Engineer: The target is a Nif11 domain-containing protein from Bacillota: MDIKAKIDEIVNKVKSDPNFADKFKNEPIKAVEDVIGVDLPDDVINNVVETVKSKVNFDGIADKLGGLGGLFGGNN

The starting binder is a nanobody: QVQLVETGGGLVQAGGSLRLSCATSGFTFIHKLMGWYRQAPGKERELVASIFGESFTEYADSVKGRFTISRDNAKNTISLEMNSLKPDDTAVYYCNIENLAIPGDENWGQGTQVTVSS

Modelled complex:
Amino acid sequence: MDIKAKIDEIVNKVKSDPNFADKFKNEPIKAVEDVIGVDLPDDVINNVVETVKSKVNFDGIADKLGGLGGLFGGNN
Amino acid sequence: QVQLVETGGGLVQAGGSLRLSCATSGFTFIHKLMGWYRQAPGKERELVASIFGESFTEYADSVKGRFTISRDNAKNTISLEMNSLKPDDTAVYYCNIENLAIPGDENWGQGTQVTVSS
């Protein structure tokens, strides 16, 4: 199983599907298990959940910063 | 930037064993997909083994049952134990760490040569 590809799939679903995003927010382990489709140890599932959360948060921060690109010239 | 330093390569006879080690610069392993890749002359680089988190491991079919990837959080190392080595295992072996939470945050070691003589 390609764990990186599965994590990317989950991140994309969180960003694009409001129903899946709500499921992930309320029942993150189950939402992850539904996409992965096989039984994995709880420590692996928890790491996937935390990685998805961190990547979604990082992408949200990156989107906010992308709008600032021409404003801070000259001070550094 | 994470620095990765591989050790343990060398020349060994077929049927022998080597243990590769990859020292890391003291980061947490959460979010990280860590692995060993190899590249033989004239071939593309291929995944040998990977570990995600503490316990999720994957192996290339050609090395299953002979190679074992592990990590040691206290020493900040990733290891590849290679047993029953074959001439076809001859390659440069690379350590790789990718932070799956940050696009483009991937680091490679310089590689260590493994040569298996018949």

Where do they meet?

Analyst: On a mostly helical surface, with the target's Ile3, Ile7, Val44 and Val48 offering hydrophobic contact amid polar residues. Numbering is sequential along each chain, not by an antibody scheme. All structures and outcomes here are model predictions, and experiments might disagree.

Engineer: Take binder glutamate 58 to phenylalanine in CDR2 and alanine 101 to tryptophan in CDR3. Glu58 grazes target Met1, and Ala101 rests on target Ser54. How would that fare against the starting parent sequence?

Analyst: Likely far worse, with no dependable pose. Tryptophan may crowd the helix, though either swap could be responsible.

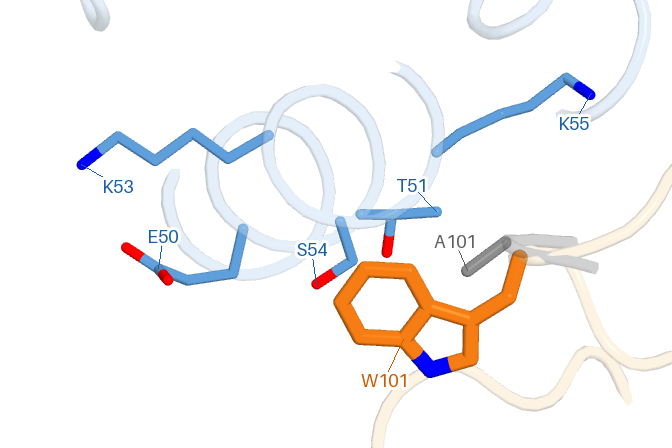
Alanine 101 to tryptophan, overlaid on the parent pose near target Ser54 and Lys55, with the old side chain gray, the new orange and target residues blue. Here and below, any dashes link polar atoms that lie close in one sampled model; the text follows the consensus of the predictions, so the two can differ.

Engineer: Next, leucine 33 to isoleucine, serine 55 to tyrosine and phenylalanine 56 to isoleucine. Leu33 brushes target Ile3 and Lys4, Ser55 hydrogen-bonds to target Asp43, and Phe56 covers target Met1, Ile3, Leu40 and Val44. Is this variant stronger?

Analyst: No, it's predicted to be weaker. Its placement is uncertain, but tyrosine may be too large to replace serine beside Asp43.

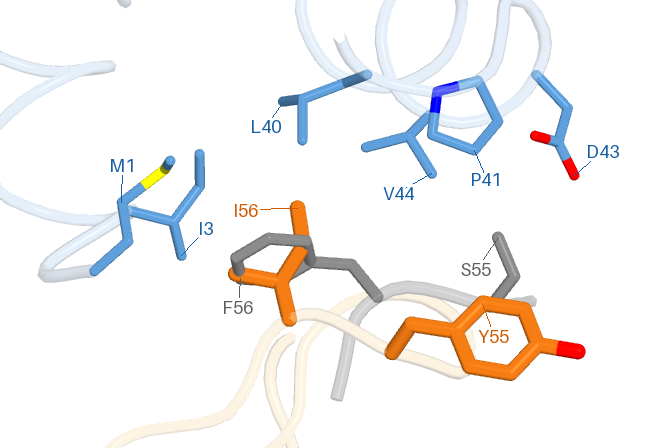
Phenylalanine 56 to isoleucine and serine 55 to tyrosine, near target Ile3, Asp43 and Val44.

Engineer: Consider histidine 31 to serine and leucine 100 to alanine. His31, in CDR1, lies against target Glu50 and Thr51 and hydrogen-bonds to Thr51, Ser54 and, through backbone, Asn47. Leu100 leans on target Lys4. Is binding lower or higher?

Analyst: Lower, by prediction, with no settled pose. Both side chains shrink, so lost packing is plausible.

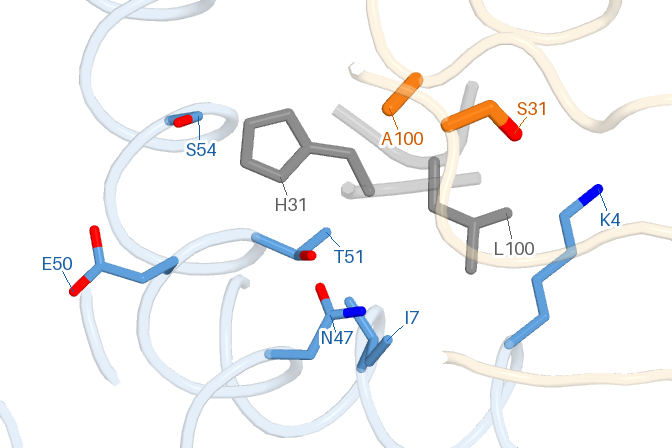
Leucine 100 to alanine and histidine 31 to serine, overlaid on the parent pose near target Lys4 and Thr51.

Engineer: How would glutamate 98 to arginine with alanine 101 to leucine fare? Glu98 forms a salt bridge with target Lys4, while Ala101 meets target Ser54.

Analyst: Likely far worse than the parent sequence, and the geometry is unresolved. Arginine would put like charges together, and leucine adds bulk.

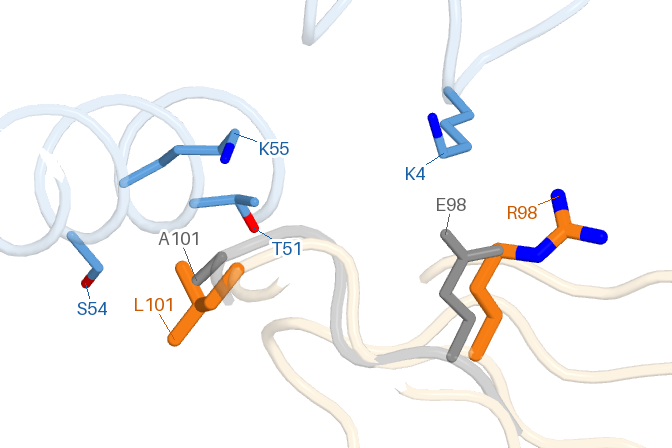
Alanine 101 to leucine and glutamate 98 to arginine, near target Ser54 and Lys4.

Engineer: Do serine 55 to glutamate and glutamate 58 to aspartate, at the contacts with target Asp43 and Met1, make a stronger binder?

Analyst: No, a much weaker one is expected. No reliable pose emerges, but the new glutamate could repel Asp43.

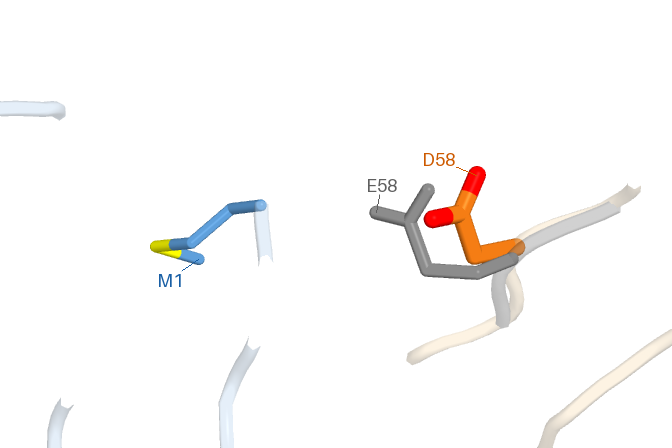
Glutamate 58 to aspartate, overlaid on the parent pose near target Met1.

Engineer: Now phenylalanine 52 to tryptophan, glutamate 54 to methionine and leucine 100 to tyrosine. Phe52 nestles against target Ile3, Ile7, Asn47 and Val48, Glu54 sits near target Asp43, and Leu100 meets target Lys4. Lower or higher?

Analyst: Predicted binding is far lower, with no clear placement. Tryptophan may overfill the hydrophobic patch, though three swaps blur the cause.

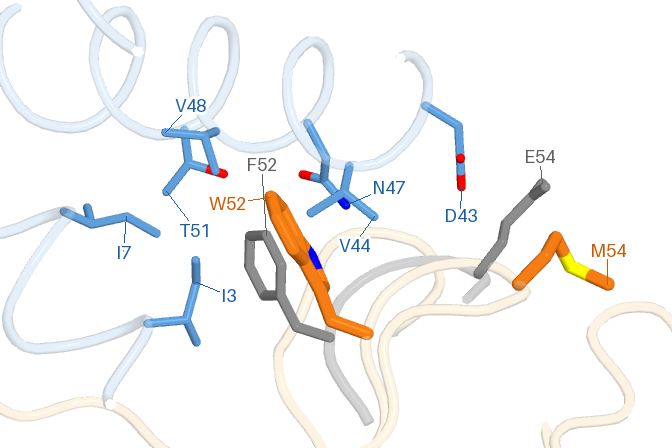
Phenylalanine 52 to tryptophan and glutamate 54 to methionine, overlaid on the parent pose near target Ile7, Asp43 and Val48.

Engineer: How would isoleucine 30 to serine, histidine 31 to phenylalanine and leucine 100 to valine fare? The old residues touch target Glu50, the stretch around Thr51, and Lys4, respectively.

Analyst: Likely worse, and the pose is doubtful. Phenylalanine cannot make histidine's side-chain hydrogen bonds, and the smaller residues may lose packing.

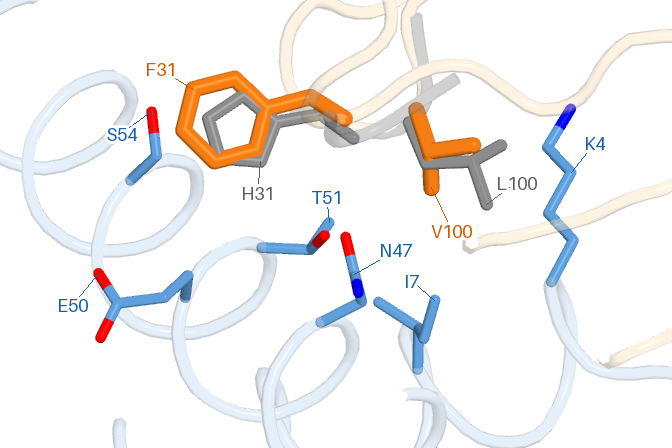
Histidine 31 to phenylalanine and leucine 100 to valine, near target Thr51 and Lys4.

Engineer: Try histidine 31 to threonine, again at target Thr51, with isoleucine 102 to leucine. Ile102 lies against target Phe58. Stronger?

Analyst: No, it's modelled as weaker, without a trustworthy pose. Threonine adds branching near the backbone and leucine removes it, so shape may matter.

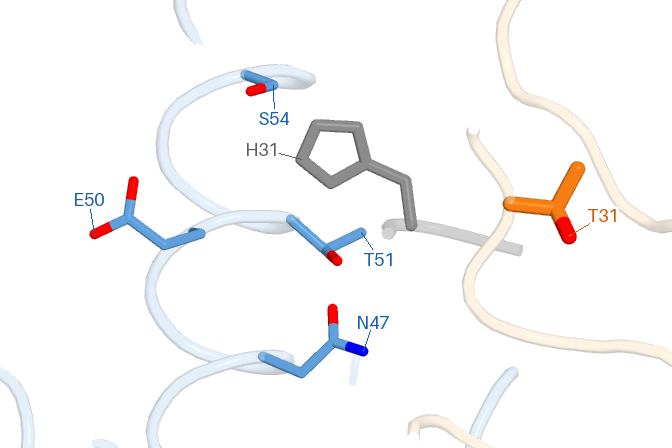
Histidine 31 to threonine, overlaid on the parent pose near target Asn47, Thr51 and Ser54.

Engineer: Is binding lower or higher after serine 55 to glycine and phenylalanine 56 to arginine? They replace the bond to target Asp43 and the ring over target Ile3 and Val44.

Analyst: Far lower in the prediction, with placement uncertain. Arginine would bring charge onto a hydrophobic patch, and glycine may loosen the loop.

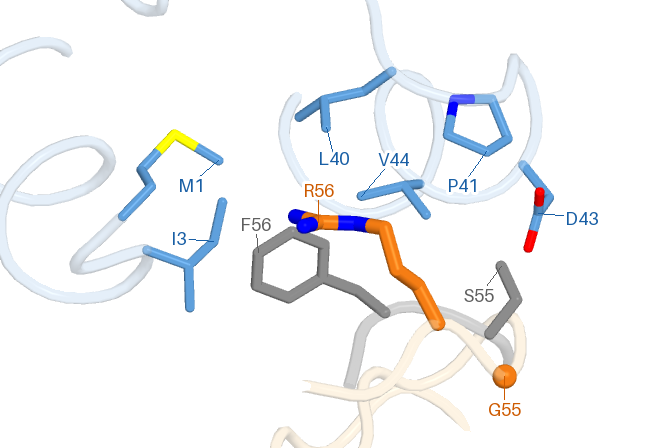
Phenylalanine 56 to arginine and serine 55 to glycine, overlaid on the parent pose near target Ile3, Asp43 and Val44.

Engineer: How would histidine 31 to phenylalanine, at target Thr51, fare with glutamate 58 to lysine, beside target Met1?

Analyst: Likely worse, with no firm pose. Both Phe31 variants lose ground, hinting that a nonpolar ring suits this polar stretch poorly.

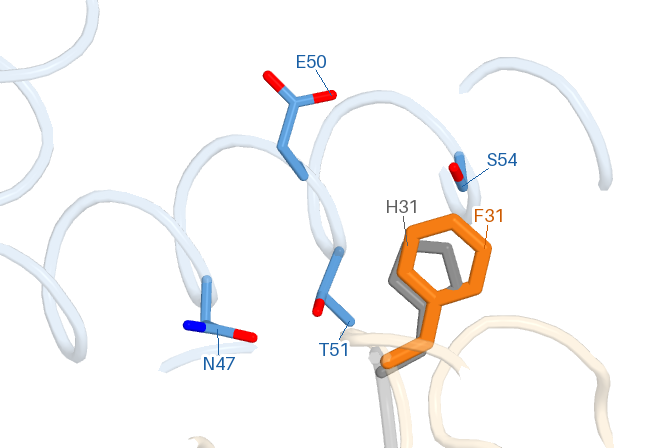
Histidine 31 to phenylalanine, near target Asn47, Glu50, Thr51 and Ser54.

Engineer: Take glutamate 54 to asparagine and phenylalanine 56 to leucine. Glu54 is near target Asp43, and Phe56 spans target Met1, Ile3, Leu40 and Val44. Is this variant stronger?

Analyst: Yes, it's predicted to be stronger and becomes the parent sequence. Asn54 makes a backbone hydrogen bond to Asp43, and Leu56 keeps Ile3 and Val44. The bonds from binder His31 to target Thr51 and binder Ser55 to Asp43 disappear. Relieving charge repulsion may help, but the swaps aren't separated, and the earlier Met54 variant also removes that charge yet loses.

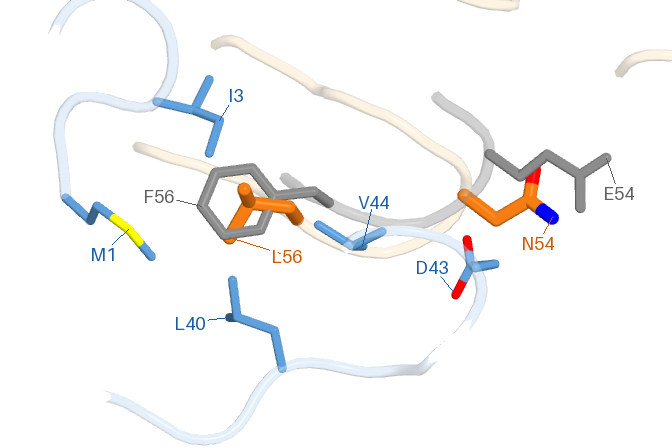
Phenylalanine 56 to leucine and glutamate 54 to asparagine, near target Ile3, Asp43 and Val44.

Engineer: Then isoleucine 30 to leucine and histidine 31 to serine. Ile30 touches target Glu50, while His31 now rests on target Thr51 and bonds to Asn47 and Ser54. Lower or higher?

Analyst: Predicted binding is higher, so both carry forward. Leu30 reaches Asn47 as well as Glu50. Ser31 keeps the backbone bond to Asn47 and hydrogen-bonds to Thr51, suggesting a closer fit. Its earlier loss may therefore reflect the accompanying Ala100 or the different parent sequence.

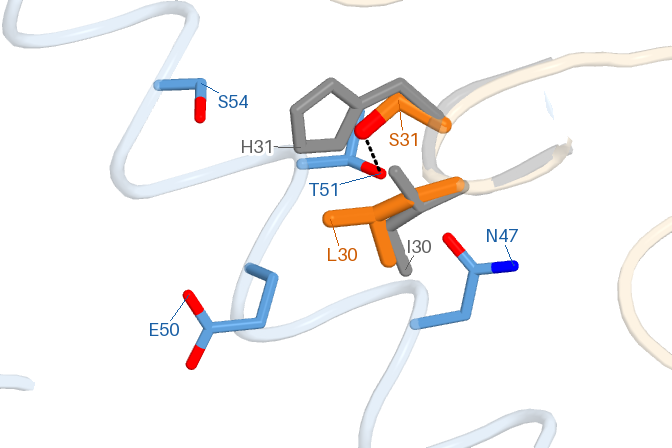
Histidine 31 to serine and isoleucine 30 to leucine, near target Asn47, Glu50 and Thr51.

Engineer: How would leucine 30 to lysine with glycine 53 to serine fare? Leu30 lies on target Asn47 and Glu50, and Gly53 skims target Asp43 and Asn47.

Analyst: Likely far worse, with no dependable pose. Lysine may pack less well despite the nearby acid, or the loop may need glycine's compactness.

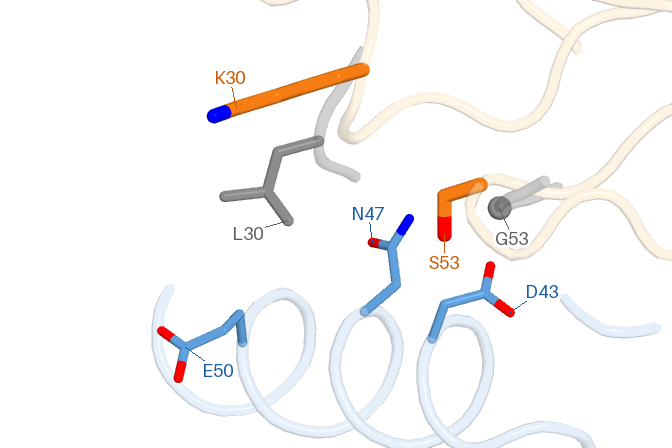
Leucine 30 to lysine and glycine 53 to serine, overlaid on the parent pose near target Asp43, Asn47 and Glu50.

Engineer: Consider phenylalanine 29 to tyrosine and proline 103 to serine. Phe29 grazes target Asn47, and Pro103 rests on target Phe58. Stronger?

Analyst: No, it's expected to bind about as well, so the parent sequence stays. Tyr29 still only grazes Asn47. Ser103 hydrogen-bonds to target Lys55, perhaps offsetting the lost proline contact and binder Asn54's lost packing against target Asp43.

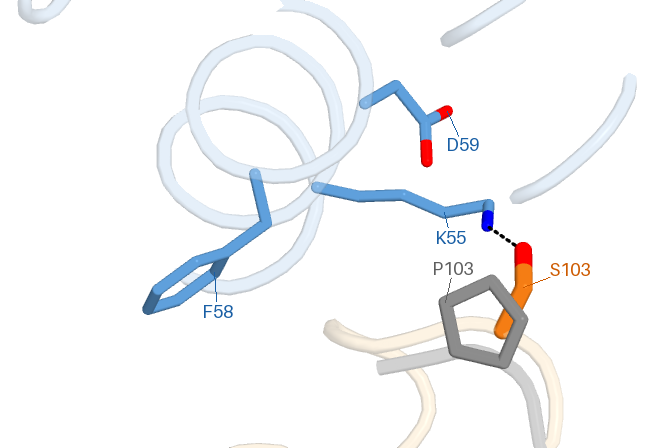
Proline 103 to serine, near target Lys55, Phe58 and Asp59.

Engineer: Take phenylalanine 29 to tyrosine and proline 103 to serine again, adding lysine 32 to tyrosine. Lys32 has no lasting target contact. Lower or higher than the parent sequence?

Analyst: Higher, as computed, and all three carry forward. Ser103 again bonds to target Lys55, which binder Ala101 now touches too. The backbone bond to target Asn47 passes from Ser31 to Leu30, while Ser31 loses its bond to target Thr51 and Phe52 its contact with target Val44. Only Tyr32 distinguishes this from the previous variant, yet neither it nor Tyr29 steadily touches the target. Contacts don't explain the gain, so loop shaping is only a guess.

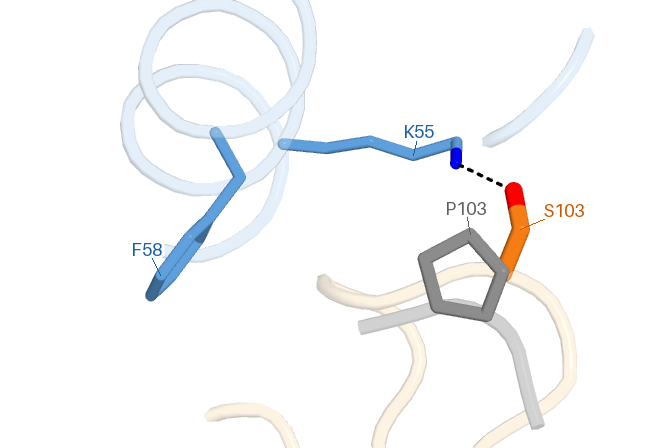
Proline 103 to serine, near target Lys55 and Phe58.

Engineer: How would serine 55 to asparagine with alanine 101 to leucine fare? Ser55 brushes target Pro41, Asp43 and Val44, and Ala101 sits against target Ser54 and Lys55.

Analyst: Likely far worse, with placement unresolved. Every variant enlarging Ala101 falls sharply, suggesting little room, though each includes another swap.

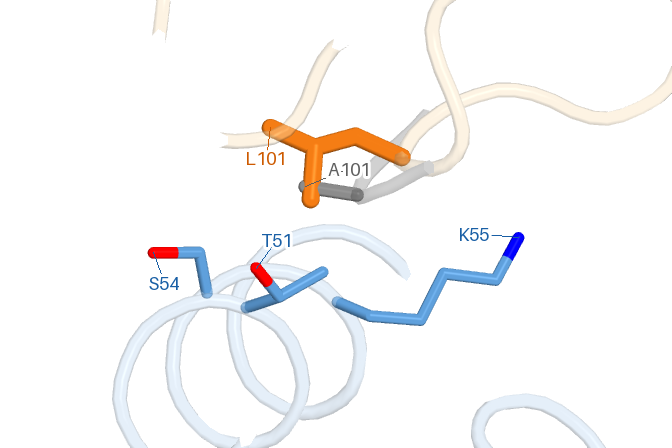
Alanine 101 to leucine, near target Thr51, Ser54 and Lys55.

Engineer: Which design is best overall?

Analyst: The one carrying Tyr29, Leu30, Ser31, Tyr32, Asn54, Leu56 and Ser103. It has a confidently modelled interface and is predicted to bind far better than the start: QVQLVETGGGLVQAGGSLRLSCATSGFTYLSYLMGWYRQAPGKERELVASIFGNSLTEYADSVKGRFTISRDNAKNTISLEMNSLKPDDTAVYYCNIENLAISGDENWGQGTQVTVSS

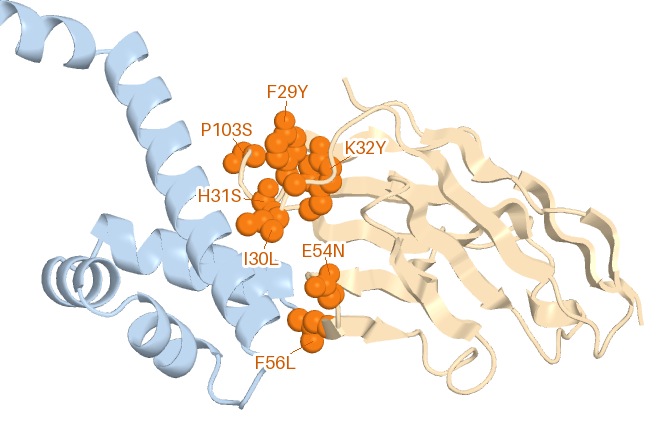
The final complex, with the target pale blue, the binder pale orange and changed side chains as orange spheres.

Engineer: What does this target want from a binder?

Analyst: The predictions favor hydrophobic binder Phe52 and Leu56 on the target's Ile3, Ile7, Val44 and Val48 patch, with neutral Asn54 beside target Asp43. Binder Leu30 and a small Ser31 follow the target's Asn47 to Thr51 stretch, helped indirectly by Tyr32. Acidic Glu98 and aliphatic Leu100 hold target Lys4, and binder Glu58 bonds to target Met1's backbone. A small Ala101 and polar Ser103 meet target Lys55, while Ile102 covers target Phe58.

They disfavor bulk at binder positions 52 and 101, phenylalanine at 31, acids near target Asp43, positive charge at 56 or 98, and replacing Gly53, Ser55 or Leu100. Those cautions come from combined swaps, so each remains an inference.